# Substitutions in a minibinder against a bacterial AsnC family transcriptional regulator

The target was an AsnC family transcriptional regulator from bacteria.

Target sequence: MITSIILLNVVRTRINEIAEQLAGMDEVSEVYSVTGNYDLVAIVRVEHNDDLARLVTDQLVKIDGIEKTDTMLAFKAYSRHDLEAMFSL

Starting minibinder: MSDEEFFRYVKENPEETRRFFAEELADVPGVTDEAVDEAAERFFIYAAVLAAGGHDPEFIGLSPSAERAARADREYMRRMRERFLRRLAS

In silico complex, binder last:
Amino acid sequence: MITSIILLNVVRTRINEIAEQLAGMDEVSEVYSVTGNYDLVAIVRVEHNDDLARLVTDQLVKIDGIEKTDTMLAFKAYSRHDLEAMFSL
Amino acid sequence: MSDEEFFRYVKENPEETRRFFAEELADVPGVTDEAVDEAAERFFIYAAVLAAGGHDPEFIGLSPSAERAARADREYMRRMRERFLRRLAS
Repeated sequence: MITSIILLNVVRTRINEIAEQLAGMDEVSEVYSVTGNYDLVAIVRVEHNDDLARLVTDQLVKIDGIEKTDTMLAFKAYSRHDLEAMFSL
Repeated sequence: MSDEEFFRYVKENPEETRRFFAEELADVPGVTDEAVDEAAERFFIYAAVLAAGGHDPEFIGLSPSAERAARADREYMRRMRERFLRRLAS
């Protein structure tokens, strides 16, 4: 299980709508509405890194009003070195 | 320490973070290694949310009881952040 944090900027008038859409996705365990440099934070849990890529490229792209996303990994691998070791097996 | 500096430190020091929670939870009966790992992960997530500007975030899509549990966990993580930072300063 891979945990990822997705930071989103969205069209201001649609923040609640987009947040509810995100919260309804099976892979999304948590959605936060925040007031800093980003509008929303989504916590995503998937089995494999390919599933994360498909979520981003296939599902997130279908949501109108997402202006920017930044994705980072949080599972076991608090660093890029841990991720590389995991996928080398 | 700023929210961004806190997040960077937790991100760069996963073993120290895990050790901190192992010690904080040492006196809790029945605590497993998995519970320690989960606490450290939730702490990392907490740090990321703070850095994104989420000092008082709105929780989306939760029932009232789930929201109460999420707020209680967030208060716990806030107190753990204070303890964690005190250790770094000493």

All structures and binding outcomes described here came from computational prediction, and none was measured by experiment.

## 1. E41->A

In the binder's third helix, E41 formed a salt bridge with target R45, and both hydrogen-bonded to and packed against target T3. With E41->A, predicted binding was reduced. Alanine only grazed target Y78, and the binder shifted. Removing the carboxylate probably cost a polar anchor on the target's sheet.

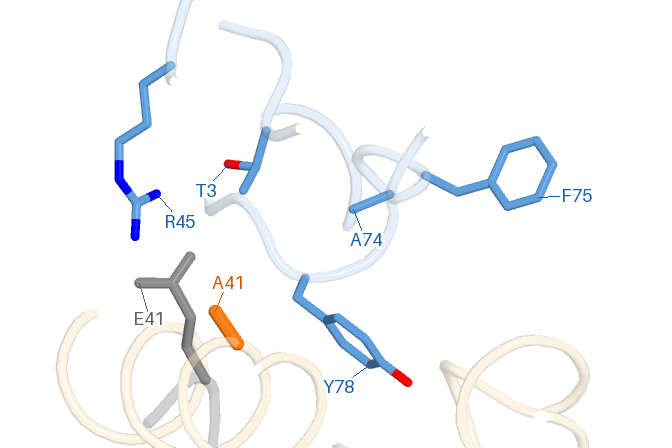
E41->A with target T3, R45 and Y78, showing the old side chain in gray, the new one in orange and target residues in blue. Dashes in these pictures mark polar contacts in a single prediction; only those that persist from model to model count as bonds in the text.

## 2. A70->K

A70, in the binder's fourth helix, had no steady contact with the target. A70->K improved predicted binding. The lysine packed against target E30 and formed a salt bridge with it, apparently supplying the reach and complementary charge that alanine lacked. This variant became the working design.

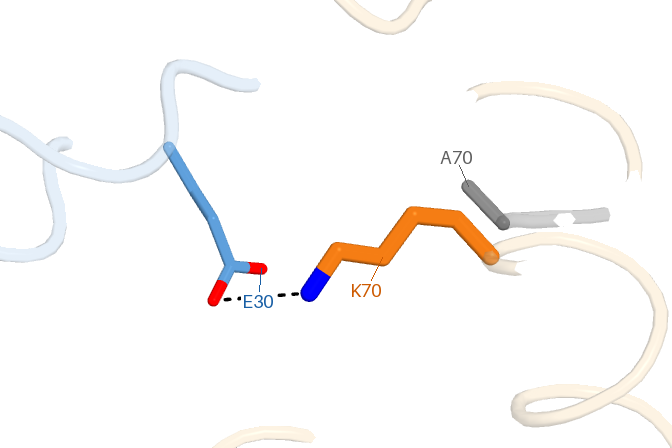
A70->K with target E30.

## 3. E58->D

E58 lay in the binder's strand and shared a backbone hydrogen bond with target S33. Predicted binding was essentially unchanged by E58->D. Aspartate kept the bond, as expected of a main-chain interaction, and the substitution was not adopted.

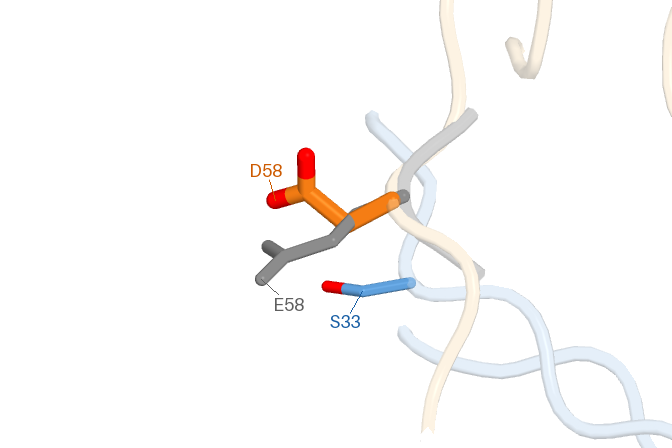
E58->D with target S33.

## 4. E41->N

E41->N put a shorter, neutral amide in place of the binder glutamate that engaged target T3 and R45. Predicted binding was reduced. Asparagine only brushed target T3, A74, F75 and Y78. Together with the alanine variant, this suggested that the site called for glutamate's charge, length or both. E41 stayed.

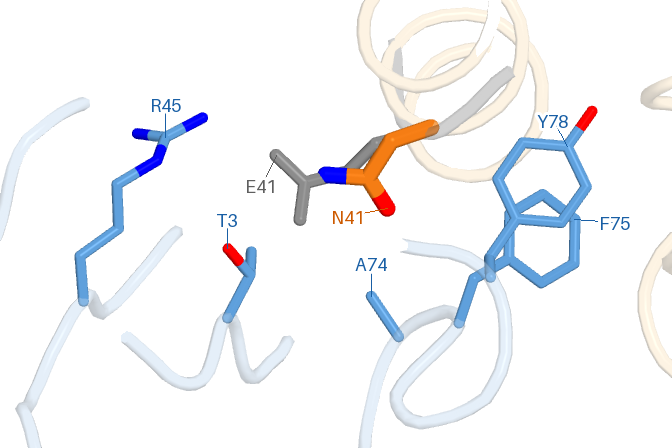
E41->N with target T3, R45, A74, F75 and Y78.

## 5. P14->A

In the working design, P14 of the second helix rested against target F75. P14->A left predicted binding about the same. Alanine also packed on F75, so the proline ring seemed dispensable for that contact. Binder K70 lost its packing on target E30, and the variant was set aside.

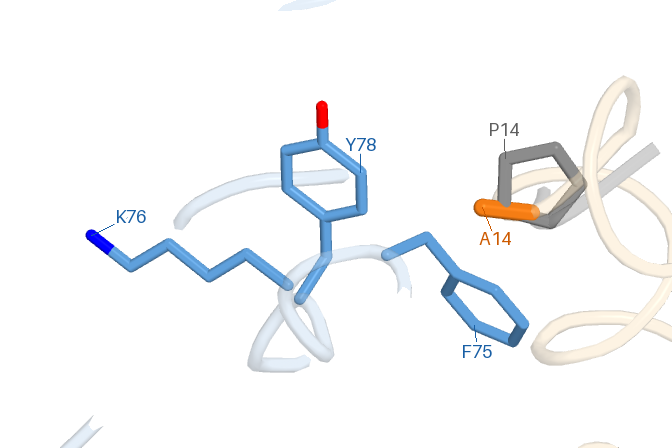
P14->A with target F75, K76 and Y78.

## 6. R74->W

R74, a turn beyond K70 in the binder's fourth helix, made no lasting contact with the target. With R74->W, predicted binding improved, and the variant became the working design.

The tryptophan packed against target Y32. Binder I45 also gained packing on Y32, binder V49 on target V41, and binder I60 on target S33. Binder G53 lost one of its hydrogen bonds to target T35, and K70 no longer packed on target E30. The broad indole ring probably helped enclose Y32, and the added packing appeared to outweigh the losses.

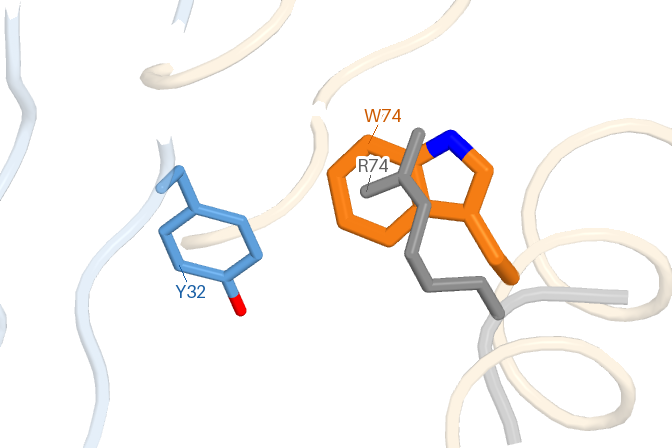
R74->W with target Y32.

## 7. P57->N

P57, in the loop just before the binder's strand, also packed against target Y32. P57->N reduced predicted binding. Asparagine made only glancing contact with target Y32, S33 and V34. Binder G53 regained its hydrogen bond to target T35, but binder I45 and A48 lost their packing on target Y32 and I5, respectively. Proline, which was kept, may have offered both a nonpolar face for the tyrosine and a stiffer approach to the strand.

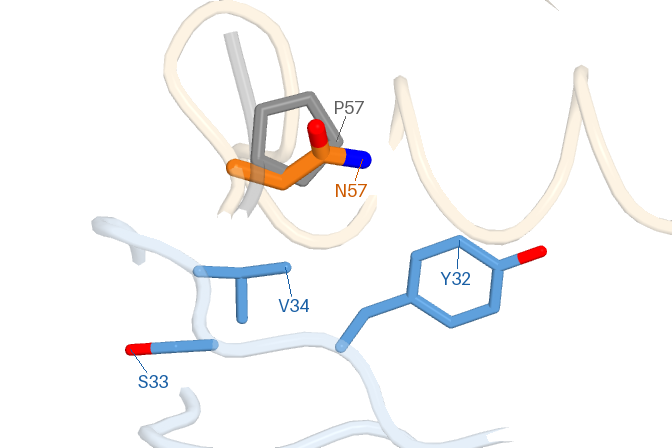
P57->N with target Y32, S33 and V34.

## 8. V49->I

From the binder's third helix, V49 packed against target Y32 and V41. Predicted binding was reduced when V49->I added a carbon there, and valine was retained.

Isoleucine touched the same residues, but its surroundings changed. Binder I45 moved from target Y32 to I5, binder A48 lost contact with I5, and binder G53 lost its backbone hydrogen bond with target T35. The likely cause was a snug site where extra volume displaced the neighbours.

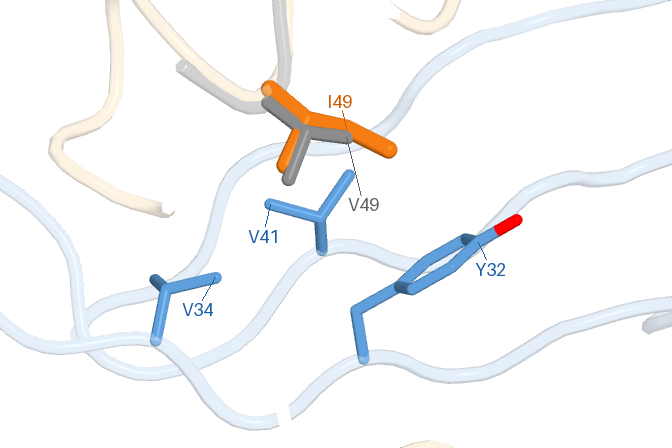
V49->I with target Y32, V34 and V41.

## 9. F44->L

F44, also in the third helix, lay against target I5, A74 and F75. After F44->L, predicted binding was about unchanged, although the binder settled differently.

Leucine packed on target L73 and F75. Binder F7 and K11 gained contact with L73, and binder E41 with F75. Packing was lost between binder P14 and F75, between E41 and target T3, and between binder I45 and target Y32. Gains and losses may have balanced on this hydrophobic patch. The working design kept F44.

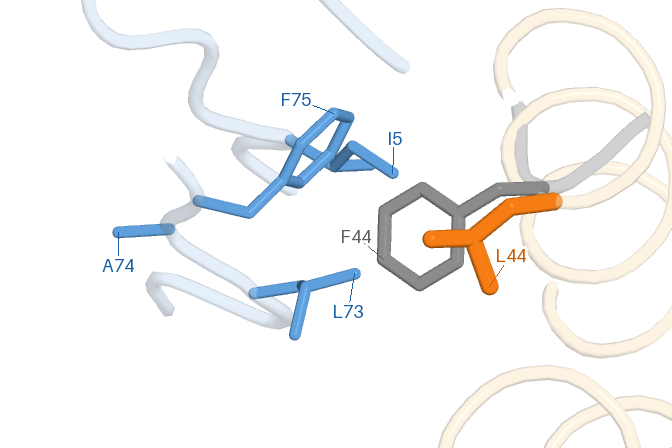
F44->L with target I5, L73, A74 and F75.

## 10. E34->P

Near the start of the binder's third helix, E34 made only marginal contact with target R80. E34->P brought no appreciable change in predicted binding and was not carried forward. Proline had no steady target contact. The glutamate had probably contributed little, and proline is often tolerated in a helix's first turn.

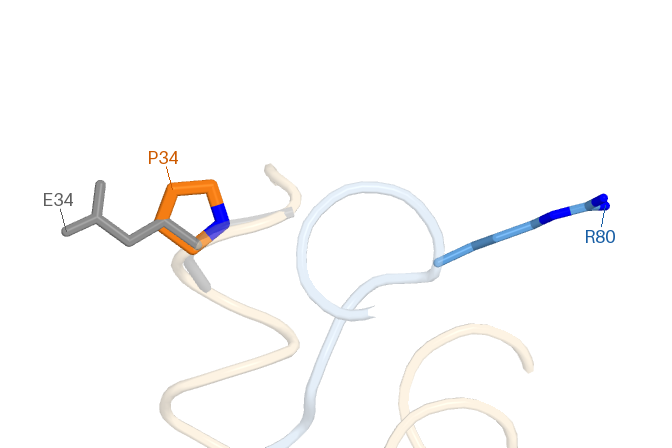
E34->P with target R80.

## 11. F59->V

F59 extended from the binder's strand to pack against target Y32. Predicted binding was reduced by F59->V. Valine still touched Y32, but binder W74 no longer did, and binder I60 lost its packing on target S33. Binder T17 gained a contact with target F75. The phenyl ring had likely supported the whole cluster around Y32, and it stayed in the working design.

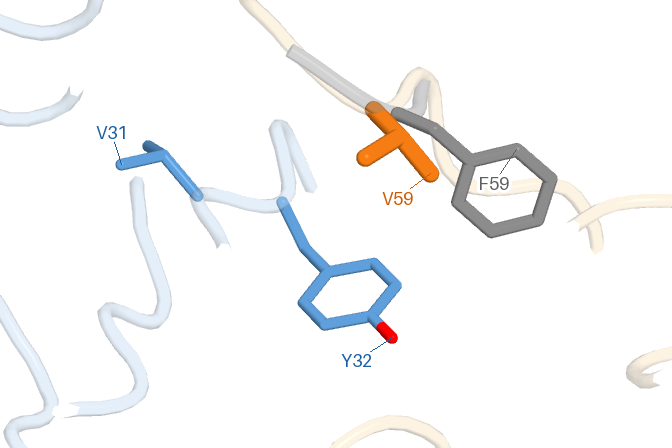
F59->V with target V31 and Y32.

## 12. L25->I

L25, in the binder's second helix, had no persistent target contact. With L25->I, predicted binding was effectively unchanged. Isoleucine made no steady contact either, so this exchange of isomers probably had little bearing on the interface. Leucine remained.

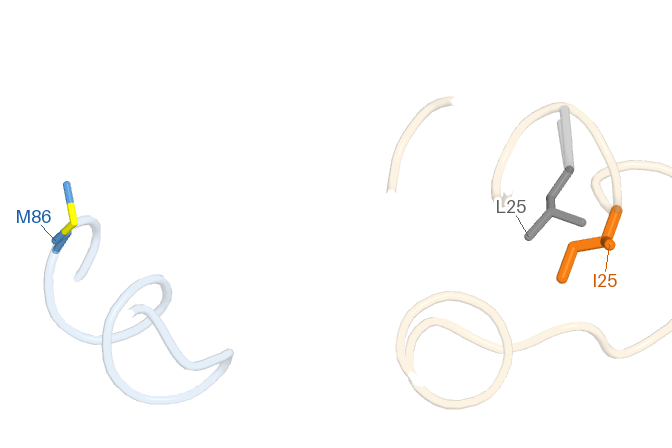
L25->I with target M86.

## 13. I45->L

I45 of the binder's third helix packed against target Y32 and I43. The substitution I45->L reduced predicted binding and was discarded.

Leucine kept contact with I43 but exchanged Y32 for target I5, and the binder shifted. Binder D37 gained packing on target Y78, while binder P14, E41 and V49 lost theirs on target F75, T3 and V41, respectively. Since the two side chains are equal in size and similarly nonpolar, the position of the branch probably determined the fit.

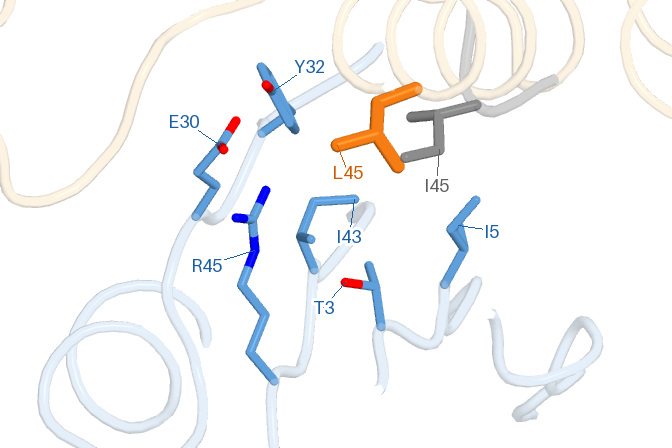
I45->L with target I5, Y32 and I43.

## 14. V49->Y

V49->Y placed a phenolic ring where the binder's valine had met target Y32 and V41. Predicted binding was greatly reduced, and valine stayed. No reliable arrangement of the complex emerged, so new contacts could not be assigned. Crowding was a plausible cause, given the response to isoleucine.

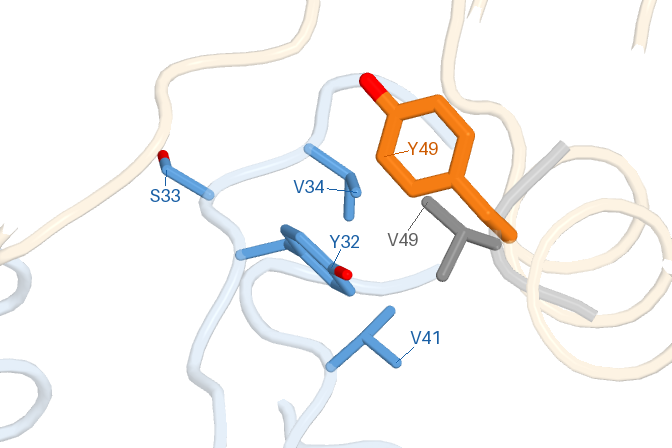
V49->Y with target Y32, S33, V34 and V41.

## 15. V49->W

V49->W introduced an indole at the same binder position, against target Y32 and V41. Predicted binding was sharply reduced, and the binder's placement was again too uncertain to interpret. All three larger residues had fared worse than valine, which pointed to a size limit. The working design kept V49.

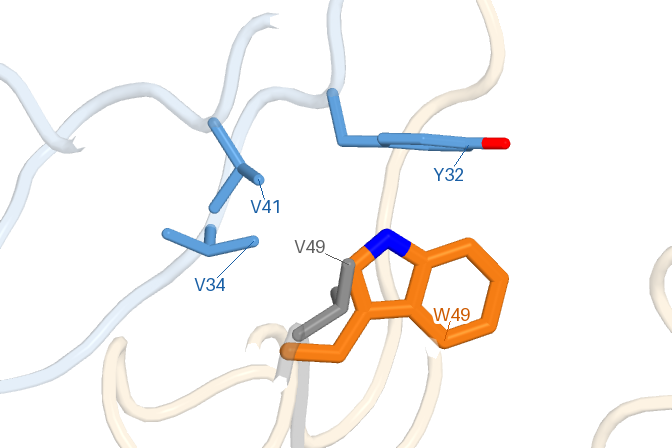
V49->W with target Y32, V34 and V41.

## 16. A51->Y

A51, near the end of the binder's third helix, had no steady partner on the target. Predicted binding improved with A51->Y. The tyrosine packed against target L7, and neighbouring binder A52 gained a backbone hydrogen bond with target Y38. The ring apparently reached nonpolar surface that alanine could not, and may have helped seat the helix end against the target's loop. The substitution joined the working design.

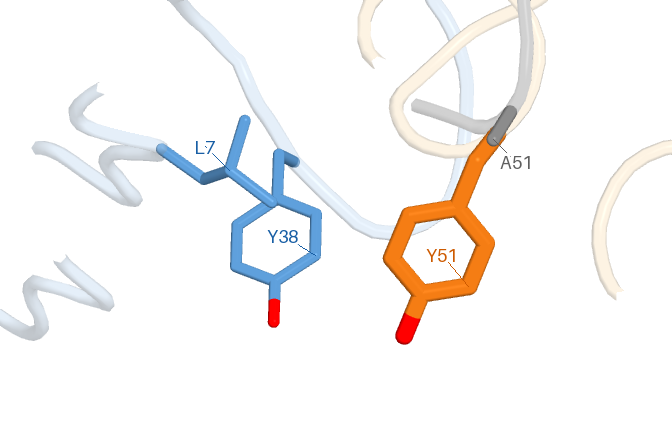
A51->Y with target L7 and Y38.

## 17. E15->Y

In the binder's second helix, E15 lightly touched target A77 and Y78. E15->Y left predicted binding about unchanged. Tyrosine packed against both residues, and the contacts did not explain why this brought no benefit. The variant was not adopted.

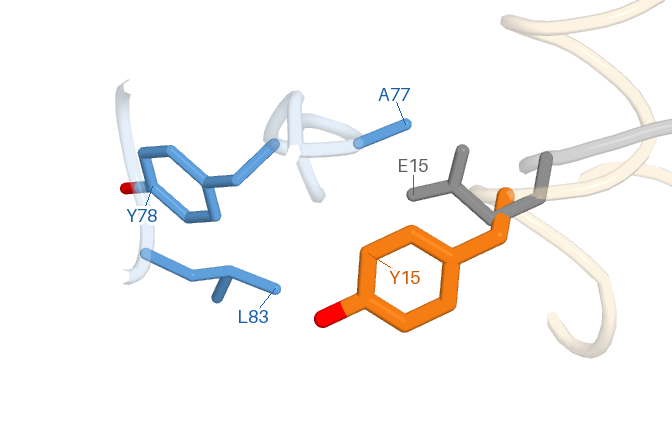
E15->Y with target A77, Y78 and L83.

## 18. E58->D

E58->D was tried again, now with W74 and Y51 present, at the binder position whose backbone bonded to target S33. Predicted binding was once more essentially unchanged. The backbone bond persisted, suggesting that either acidic side chain would serve, and E58 was retained.

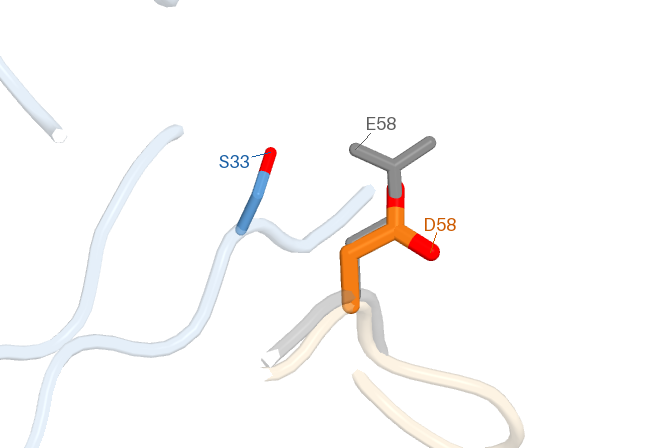
E58->D with target S33.

## The final design

The best design carried A51->Y/A70->K/R74->W. Its predicted binding was greatly improved over the start, and its interface was modelled with confidence.

Final minibinder: MSDEEFFRYVKENPEETRRFFAEELADVPGVTDEAVDEAAERFFIYAAVLYAGGHDPEFIGLSPSAERAKRADWEYMRRMRERFLRRLAS

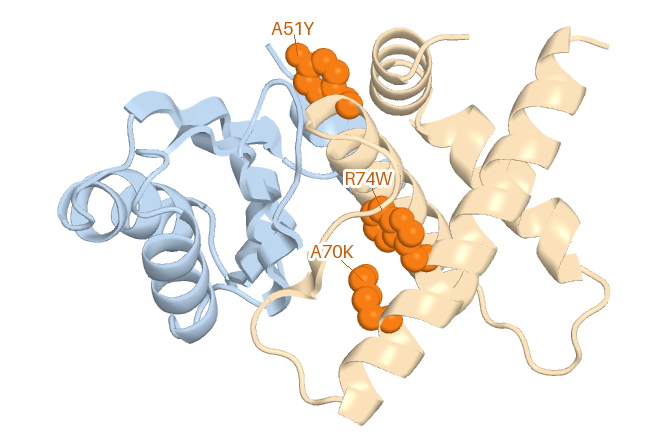
The final complex, with the target in pale blue, the binder in pale orange and side chains that differ from the start as orange spheres.

## What the predictions favored against this target

The predictions favored a closely fitted nonpolar cluster around target Y32, formed by binder I45, V49, P57, F59 and W74. Within it, they preferred isoleucine at 45, compact valine at 49, proline at 57 and large aromatic rings at 59 and 74. Beside the cluster, binder E58 and I60 paired through their backbones with target S33 and V31, and position 58 accepted either acid.

Charged partners were favored for two target residues: glutamate at binder 41 for R45, and lysine at binder 70 for E30. In the final model, that lysine also hydrogen-bonded to and packed on target Y32. Tyrosine at binder 51 covered target L7, while the backbones of binder A52 and G53 bonded to the target loop from T35 to Y38. Binder positions 14 and 44, facing target F75, tolerated smaller nonpolar residues.

Every predicted gain came from a larger side chain at a position with no steady target contact, although added packing at binder 15 made no clear difference. The changes to avoid, by these predictions, were a short neutral residue at binder 41, leucine at 45, asparagine at 57, a small side chain at 59 and, above all, an aromatic ring at 49, where even isoleucine was disfavored.